Antibody mutations against a carrier domain-containing protein

The target is a carrier domain-containing protein from Eubacteriales: MKEITKEEILEIVNSVQGVEVTINQCDDNLLELGLDSIKFIQIIVSLEETFECEIPDEKLLLTEMNSISKMLEVIQLAVSESNKSTFESSDI

The starting antibody Fv, numbered sequentially along each chain, is: VH: EVQLQQSGAELVKPGSSVKISCKTSGDDFKFGFMNWVKQSHGKSLEWIGNIFPGNGNTRYNQKFKGKATLTVDKSSSTAYIQLNSLTSEDSAVYYCARAARYETGDYGYALAYWGQGTTLTVSS VL: DIVMTQSPASLSASVGDTVTITCRASEFIDNYLTWYQQKQGGSPQLLVYAASNLGDAVPSRFSGSGSGTQFSLKINRLQPEDFGTYYCQHSLTPLLAFGGGTKLEIK

Predicted structure:
């Protein structure tokens, strides 16, 4: 399982125009830092593109993804679920 | 070991365009902003902008909007800067520079790795 | 945008001297201030990150200090190889800005 870091999430978030979040703000509520729905969607697209994963619809909520740390948890699970789509061999 | 190798010196005429490359080896190219920096002879460093290779998103210093265009080719781990409508004021050394990837993050966006620089001379 | 103001613009000193270069940020940048050294004919190299941490293989005669908006780089027992230009840069966000540089000339 690939280990994803909060720094990787932070870089992707900060790649979105008009978003500037520091490493010390990884637990902060991004809505209070100025995140709006347009920027949230742009972040989601960037996360899915960069990690080559699909975030489940039930996790595409600001209550589920309103901080870098929460985004990390969601992406870690989404990448793990994507890897499980590979057929598991039968064990003897 | 991260290494940044830039394309060679360019001598060009005013009004033309040039494209400078920066090939990266030794890390995961998708992560880490690639920055471009201008240094005119005897002058300070000026930040031109950056590009995040994972998604191709760019940011520019306002001074360089319309002058510079940043792109990447992920398949070759290469970043590019294109400079348009060249004048003698564009004559400078151009650097690519890249932050270290974090394992334990005290660097912030400090530029740990630099290319060797590409000298651009715009001469009539 | 964060503006970095660096002083002095140039400095002459003798081998063995102690010199101090200062850098001021227009906004709070915590300790995310980076110093670069550029020797003549070379690329800039990371010297100090996070205000006070020395880069790889940087001699201990270099030290950085400061936080918030005020920062300093100190060079003790100046050596001939320390000749060159020093730049500060904020590294808090991906929107970077350099100071104007300090040219250090050895007498």
């Amino acid at each position: 399982m690939k280990e994803i870091t909060k720094e990787e999430i932070l870089e992707i978030v900060n790649s979105v125009q008009g978003v500037e979040v520091t490493i010390n703000q990884c637990d902060d509520n991004l809505l209070e830092l100025g995140l709006d729905s347009i920027k949230f969607i742009q972040i989601i697209v960037s996360l899915e593109e960069t990690f080559e994963c699909e975030i489940p619809d039930e996790k595409l909520l600001l209550t589920e993804m309103n901080s870098i740390s929460k985004m990390l948890e969601v992406i870690q699970l989404a990448v793990s679920e994507s890897n499980k789509s590979t057929f598991e061999s039968s064990d003897i | 070991e991260v290494q940044l190798q830039q394309s060679g010196a360019e001598l060009v005429k005013p009004g033309s365009s040039v494209k400078i490359s920066c090939k990266t080896s030794g890390d995961d190219f998708k992560f880490g902003f690639m920055n471009w920096v201008k240094q005119s002879h005897g002058k300070s460093l000026e930040w031109i902008g950056n590009i995040f290779p994972g998604n191709g998103n760019t940011r520019y210093n306002q001074k360089f909007k319309g002058k510079a265009t940043l792109t990447v080719d992920k398949s070759s781990s290469t970043a590019y800067i294109q400079l348009n409508s060249l004048t003698s004021e564009d004559s400078a050394v151009y650097y690519c520079a890249r932050a270290a990837r974090y394992e334990t993050g005290d660097y912030g966006y400090a530029l740990a790795y630099w290319g060797q620089g590409t000298t651009l001379t715009v001469s009539s | 945008d964060i503006v970095m103001t660096q002083s002095p613009a140039s400095l002459s000193a003798s081998v063995g001297d102690t010199v101090t270069i200062t850098c001021r940020a227009s906004e709070f940048i915590d300790n995310y201030l980076t110093w670069y050294q550029q020797k003549q004919g070379g690329s800039p190299q990371l010297l100090v990150y996070a205000a006070s941490n020395l880069g790889d293989a940087v001699p201990s005669r270099f030290s950085g200090s400061g936080s918030g908006t005020q920062f300093s780089l100190k060079i003790n027992r100046l050596q001939p190889e320390d000749f060159g230009t020093y730049y500060c840069q904020h590294s808090l966000t991906p929107l970077l800005a350099f100071g104007g540089g300090t040219k250090l000339e050895i007498k």

All structures and binding changes here are computed predictions, and none is confirmed by measurement.

1. Is binding worse or better with heavy F31→W + heavy F33→M + light L92→M? Prediction: much worse. In the parent sequence, CDR-H1 rests on the target's helices, heavy F31 against target E8, T50 and F51, and heavy F33 against target E11, N14 and S15. Light L92 meets target T22. The variant has no reliable pose, so there are no new contacts to explain the loss.

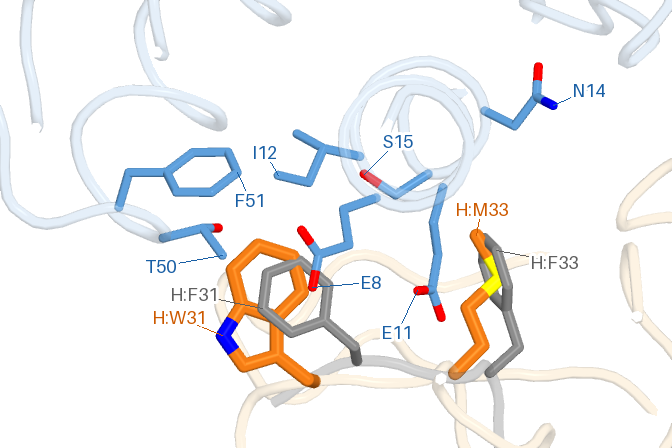
Heavy F31→W + F33→M near target E8, E11, S15, T50 and F51, with old side chains gray, new ones orange and target residues blue. Dashes in these pictures mark polar contacts in a single prediction; the text follows the consensus of the predictions, so the two can differ.

2. True or false: with heavy R101→Y + heavy D106→Y + light T93→Y, the antibody binds less well than the parent sequence. Prediction: false; it binds better. In CDR-H3, heavy Y101 trades a salt bridge with target E8 for hydrogen bonds to target K2 and E8. Heavy Y106 lies against target E7, L10 and I23, where aspartate had no steady contact. Light Y93 extends its position's reach from target E20 to T22, though light Y32 and L95 lose packing. Covering hydrophobic surface and removing a negative charge near an acidic target may both help. All three mutations carry forward.

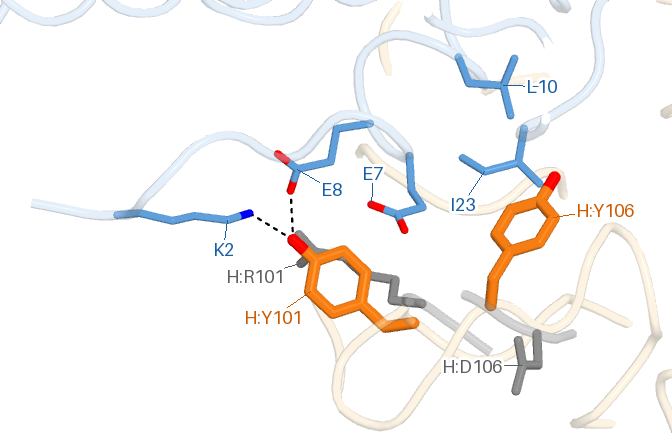
Heavy R101→Y + D106→Y with target K2, E7, E8, L10 and I23.

3. How does heavy F52→Y + heavy R59→Q rate as a change to binding? Prediction: beneficial, most likely. In CDR-H2, heavy Y52 keeps the ring's contacts with target E11, I12 and S15 and adds a hydrogen bond to E11. Heavy Q59 still bonds to the backbone of target N14, but gives up arginine's bonds to the V16 and V19 backbone and its salt bridge with E20. Heavy K30 also gains a salt bridge with target E52. The new hydroxyl is a plausible contributor, though it is not tested alone. Both mutations stay.

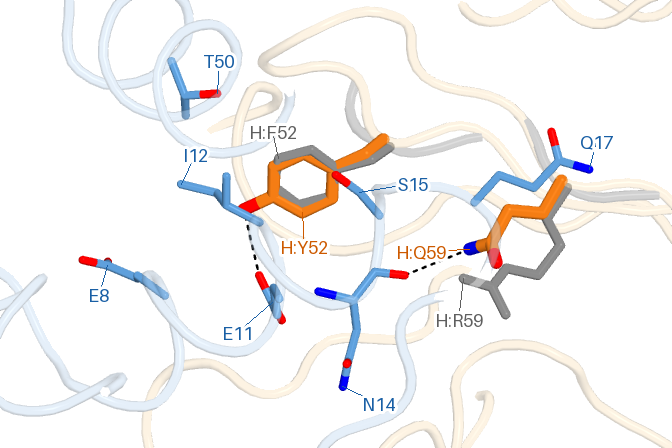
Heavy F52→Y + R59→Q with target E11, I12, N14 and S15.

4. What's the likely effect of heavy D28→N + heavy A110→I? Prediction: a gain in binding. Heavy D28 only grazes target K2, and neither new residue touches the target steadily. A hydrogen bond from heavy N55 to target T50 replaces one from the heavy G54 backbone. These contacts do not explain the gain, which might reflect loop shape or reduced negative charge. Both mutations join the parent sequence.

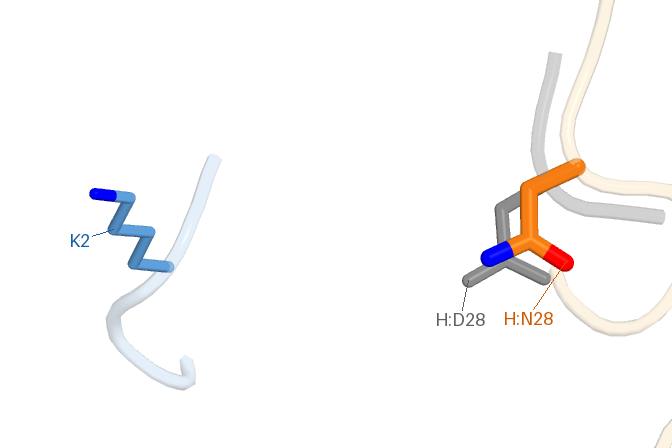
Heavy D28→N with target K2.

5. Is the heavy N57→Y + heavy Q59→R variant worse at binding than the parent sequence? Prediction: yes, far worse. Heavy N57 hydrogen-bonds to target S15 and S46, and heavy Q59 to the target N14 backbone; the variant finds no dependable pose. Earlier designs accommodate heavy R59, so suspicion falls on the tyrosine, which may be too bulky to sit beside the serines.

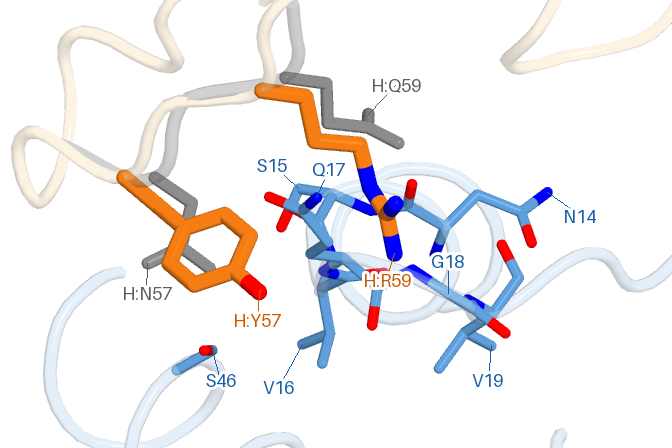
Heavy N57→Y + Q59→R laid onto the earlier design's pose, with target N14, S15, V16 and S46.

6. Does binding get worse or better with heavy F31→L + heavy Y106→F + light D30→Y? Prediction: much worse. The mutations remove the heavy F31 ring from target T50 and F51, take the hydroxyl off heavy Y106 near target E7, and enlarge a light residue that only brushes target N24. The model cannot place this variant with confidence, and the cause stays open.

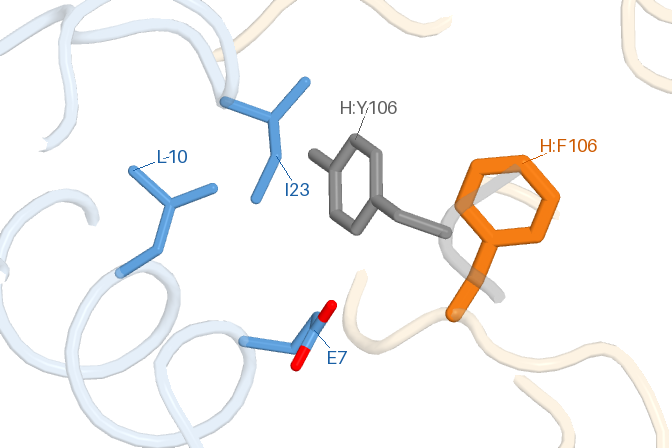
Heavy Y106→F laid onto the earlier design's pose, with target E7, L10 and I23.

7. True or false: heavy K30→T + heavy A100→S weakens binding. Prediction: false; it binds about as well. Heavy T30 loses lysine's hydrogen bond to the target T50 backbone and its salt bridge with target E52. Heavy position 100 makes no steady contact either way. The lysine's bonds seem dispensable, perhaps because water competes for them. The parent sequence is kept.

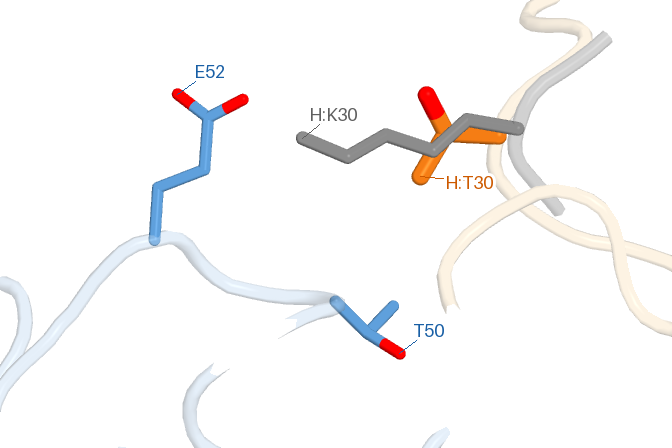
Heavy K30→T with target T50 and E52.

8. How does heavy Y106→H + light Y32→P rate? Prediction: very harmful, most likely. The smaller, more polar heavy H106 no longer holds against target E7, L10 and I23, and light P32 loses a faint touch on I23. Hydrogen bonds from heavy N55 and Y109 also vanish, despite some new packing elsewhere. Uncovering the hydrophobic patch could be responsible, as could proline distorting CDR-L1.

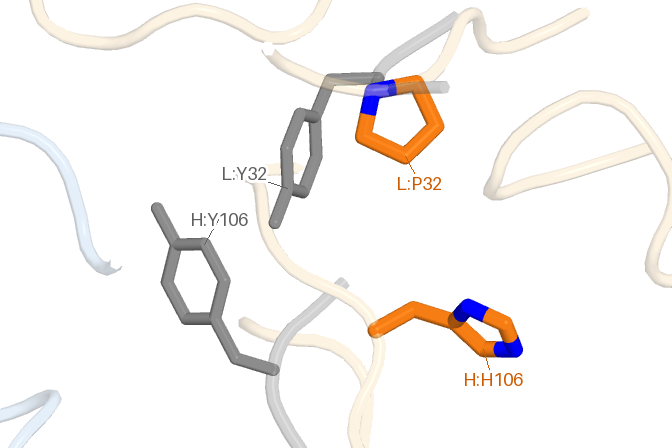
Heavy Y106→H + light Y32→P, with the old binder laid onto the new pose and no target residue close enough to draw.

9. What is heavy F31→H + heavy Y106→I likely to do? Prediction: cause a large loss in binding. No credible pose emerges. Histidine is more polar than the phenylalanine beside target F51, and isoleucine lacks the broad face that tyrosine lays on target L10 and I23. Either change could spoil the fit.

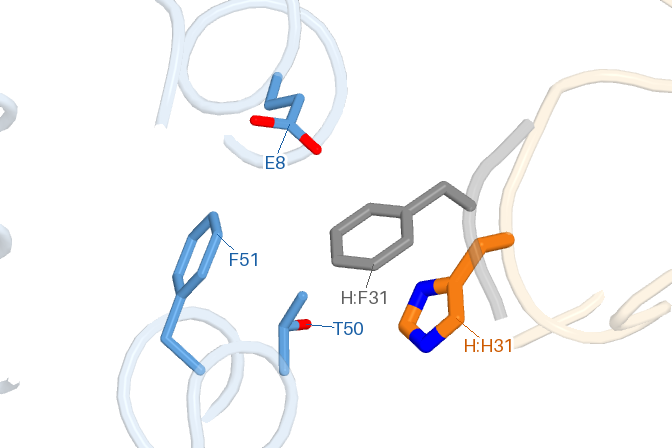
Heavy F31→H with target E8, T50 and F51.

10. Does the heavy Y52→F + light Y93→N variant bind worse than the parent sequence? Prediction: yes, it is worse. Heavy F52 keeps its packing but cannot hydrogen-bond to target E11. Light N93 barely reaches target E20, whereas tyrosine covers E20 and T22. Heavy N55 also loses its bond to target T50. The result suggests that one or both tyrosines matter.

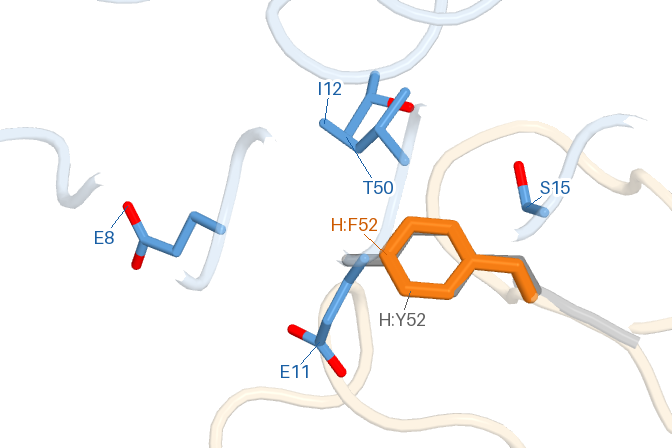
Heavy Y52→F with target E11, I12 and S15.

11. Is binding worse or better with heavy G54→S + heavy Y101→R + light Y93→N? Prediction: far worse. Heavy S54, like glycine, only skims target E49 and T50. Heavy Y101 is by now only loosely against target T5 and E8, and arginine does not recover its earlier salt bridge. Light N93 again gives up packing, and heavy F31 slips off target F51. A serine nudging CDR-H2 might add to the loss.

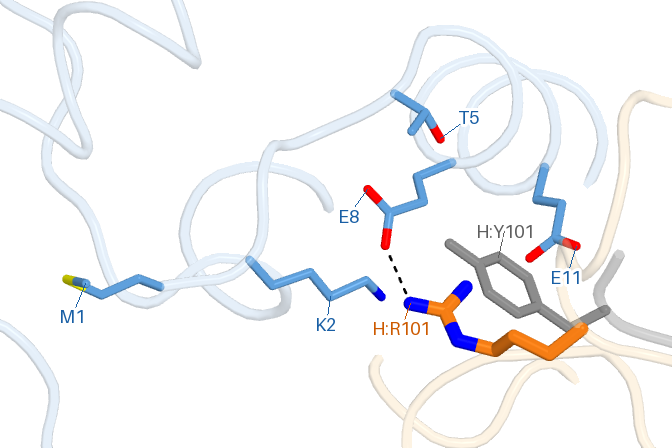
Heavy Y101→R with target T5, E8 and E11.

12. True or false: with heavy Y109→F + light D30→F + light L95→D, binding falls below that of the parent sequence. Prediction: true, by a wide margin. Heavy F109 touches target N14 but lacks tyrosine's hydrogen bond to it. Light F30 finds no steady partner, light D95 brings a negative charge close to target E20, and light Y93 leaves target T22. Repulsion and the missing bond are both plausible causes.

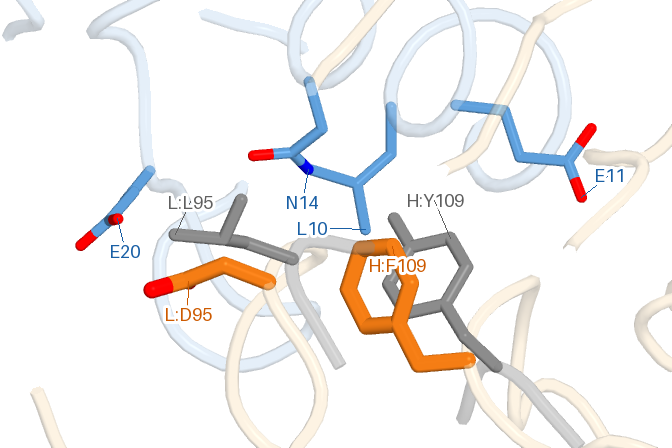
Heavy Y109→F + light L95→D with target N14 and E20.

13. How does heavy G105→L + light Y93→T rate for binding? Prediction: very harmful, most likely. Heavy L105 makes new contact with target E7 and L10, but heavy Y106 loses L10, suggesting that the neighbors compete. Light T93 scarcely touches target E20, and both it and light L92 are off target T22. The added leucine apparently cannot offset these losses.

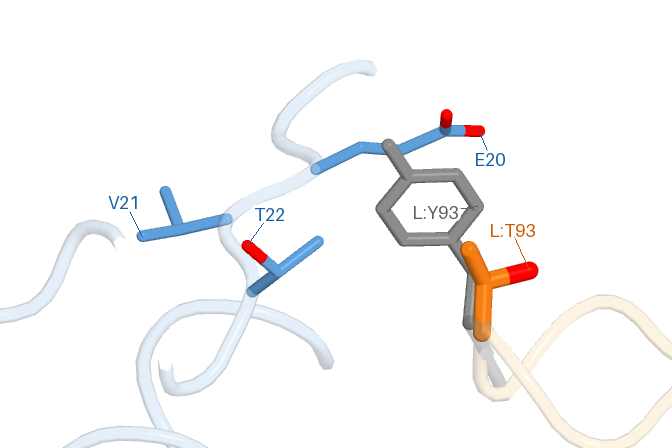
Light Y93→T with target E20, V21 and T22.

14. What's the likely effect of heavy F33→N + heavy Y101→N + light L92→Y? Prediction: a steep loss in binding. Heavy F33 gives up the ring that lies on target E11 and S15, heavy Y101 shrinks beside target T5 and E8, and light L92 grows beside target T22. With no trustworthy pose, the new contacts are unknown.

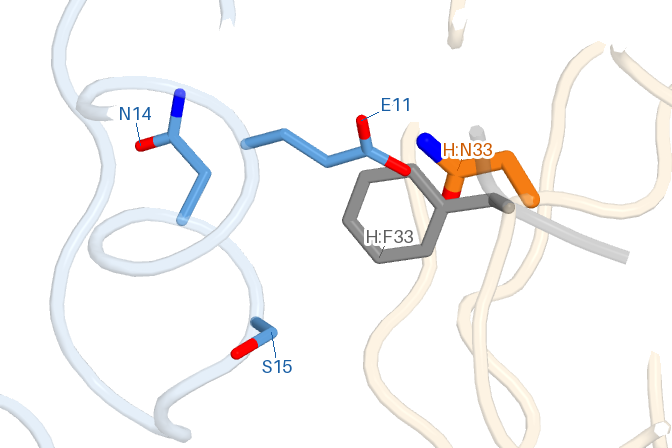
Heavy F33→N with target E11, N14 and S15.

15. Is the heavy Y101→N + light L92→Y variant a worse binder than the parent sequence? Prediction: yes, much worse. Heavy N101 has no steady contact, light Y92 still meets target T22, and heavy N55 loses its bond to target T50. These small shifts hardly explain so large a drop. Unlike trial 14, this variant keeps heavy F33 and has a defined pose, suggesting that the ring helps seat the antibody.

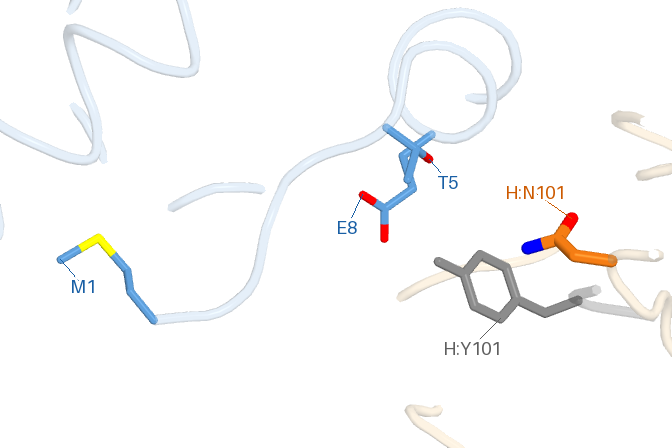
Heavy Y101→N with target M1, T5 and E8.

The best design comes from trial 4 and is predicted to bind far better than the start. It carries heavy D28→N + F52→Y + R59→Q + R101→Y + D106→Y + A110→I and light T93→Y: VH: EVQLQQSGAELVKPGSSVKISCKTSGDNFKFGFMNWVKQSHGKSLEWIGNIYPGNGNTQYNQKFKGKATLTVDKSSSTAYIQLNSLTSEDSAVYYCARAAYYETGYYGYILAYWGQGTTLTVSS VL: DIVMTQSPASLSASVGDTVTITCRASEFIDNYLTWYQQKQGGSPQLLVYAASNLGDAVPSRFSGSGSGTQFSLKINRLQPEDFGTYYCQHSLYPLLAFGGGTKLEIK

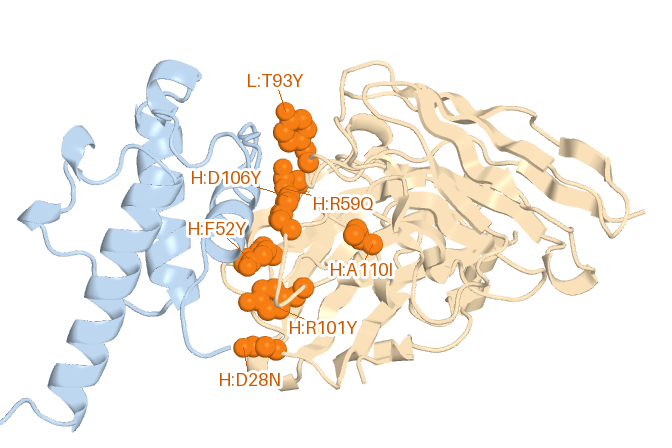
The final complex, with the target pale blue, the binder pale orange and side chains that differ from the start as orange spheres.

What does this target want from a binder? The predictions favor aromatic rings across its helices: heavy F31 on target T50 and F51, heavy F33 and Y52 on target E11 and S15, and heavy Y106 on target E7 and L10, reaching to I23. On the adjoining target loop, they favor light Y93 over E20 and T22, with light L92 alongside. They also favor neutral hydrogen-bonding groups: heavy N55 and N57 at target S15, heavy Q59 and Y109 at target N14, and the heavy Y52 hydroxyl at target E11. Heavy Y101 is worth keeping despite its light contact, while the heavy K30 salt bridge appears optional.

The predictions disfavor replacing those rings, adding bulk at heavy 57 or 105, placing proline at light 32 and putting negative charge near target E20. Every trial combines mutations, so these preferences for single positions remain inferences.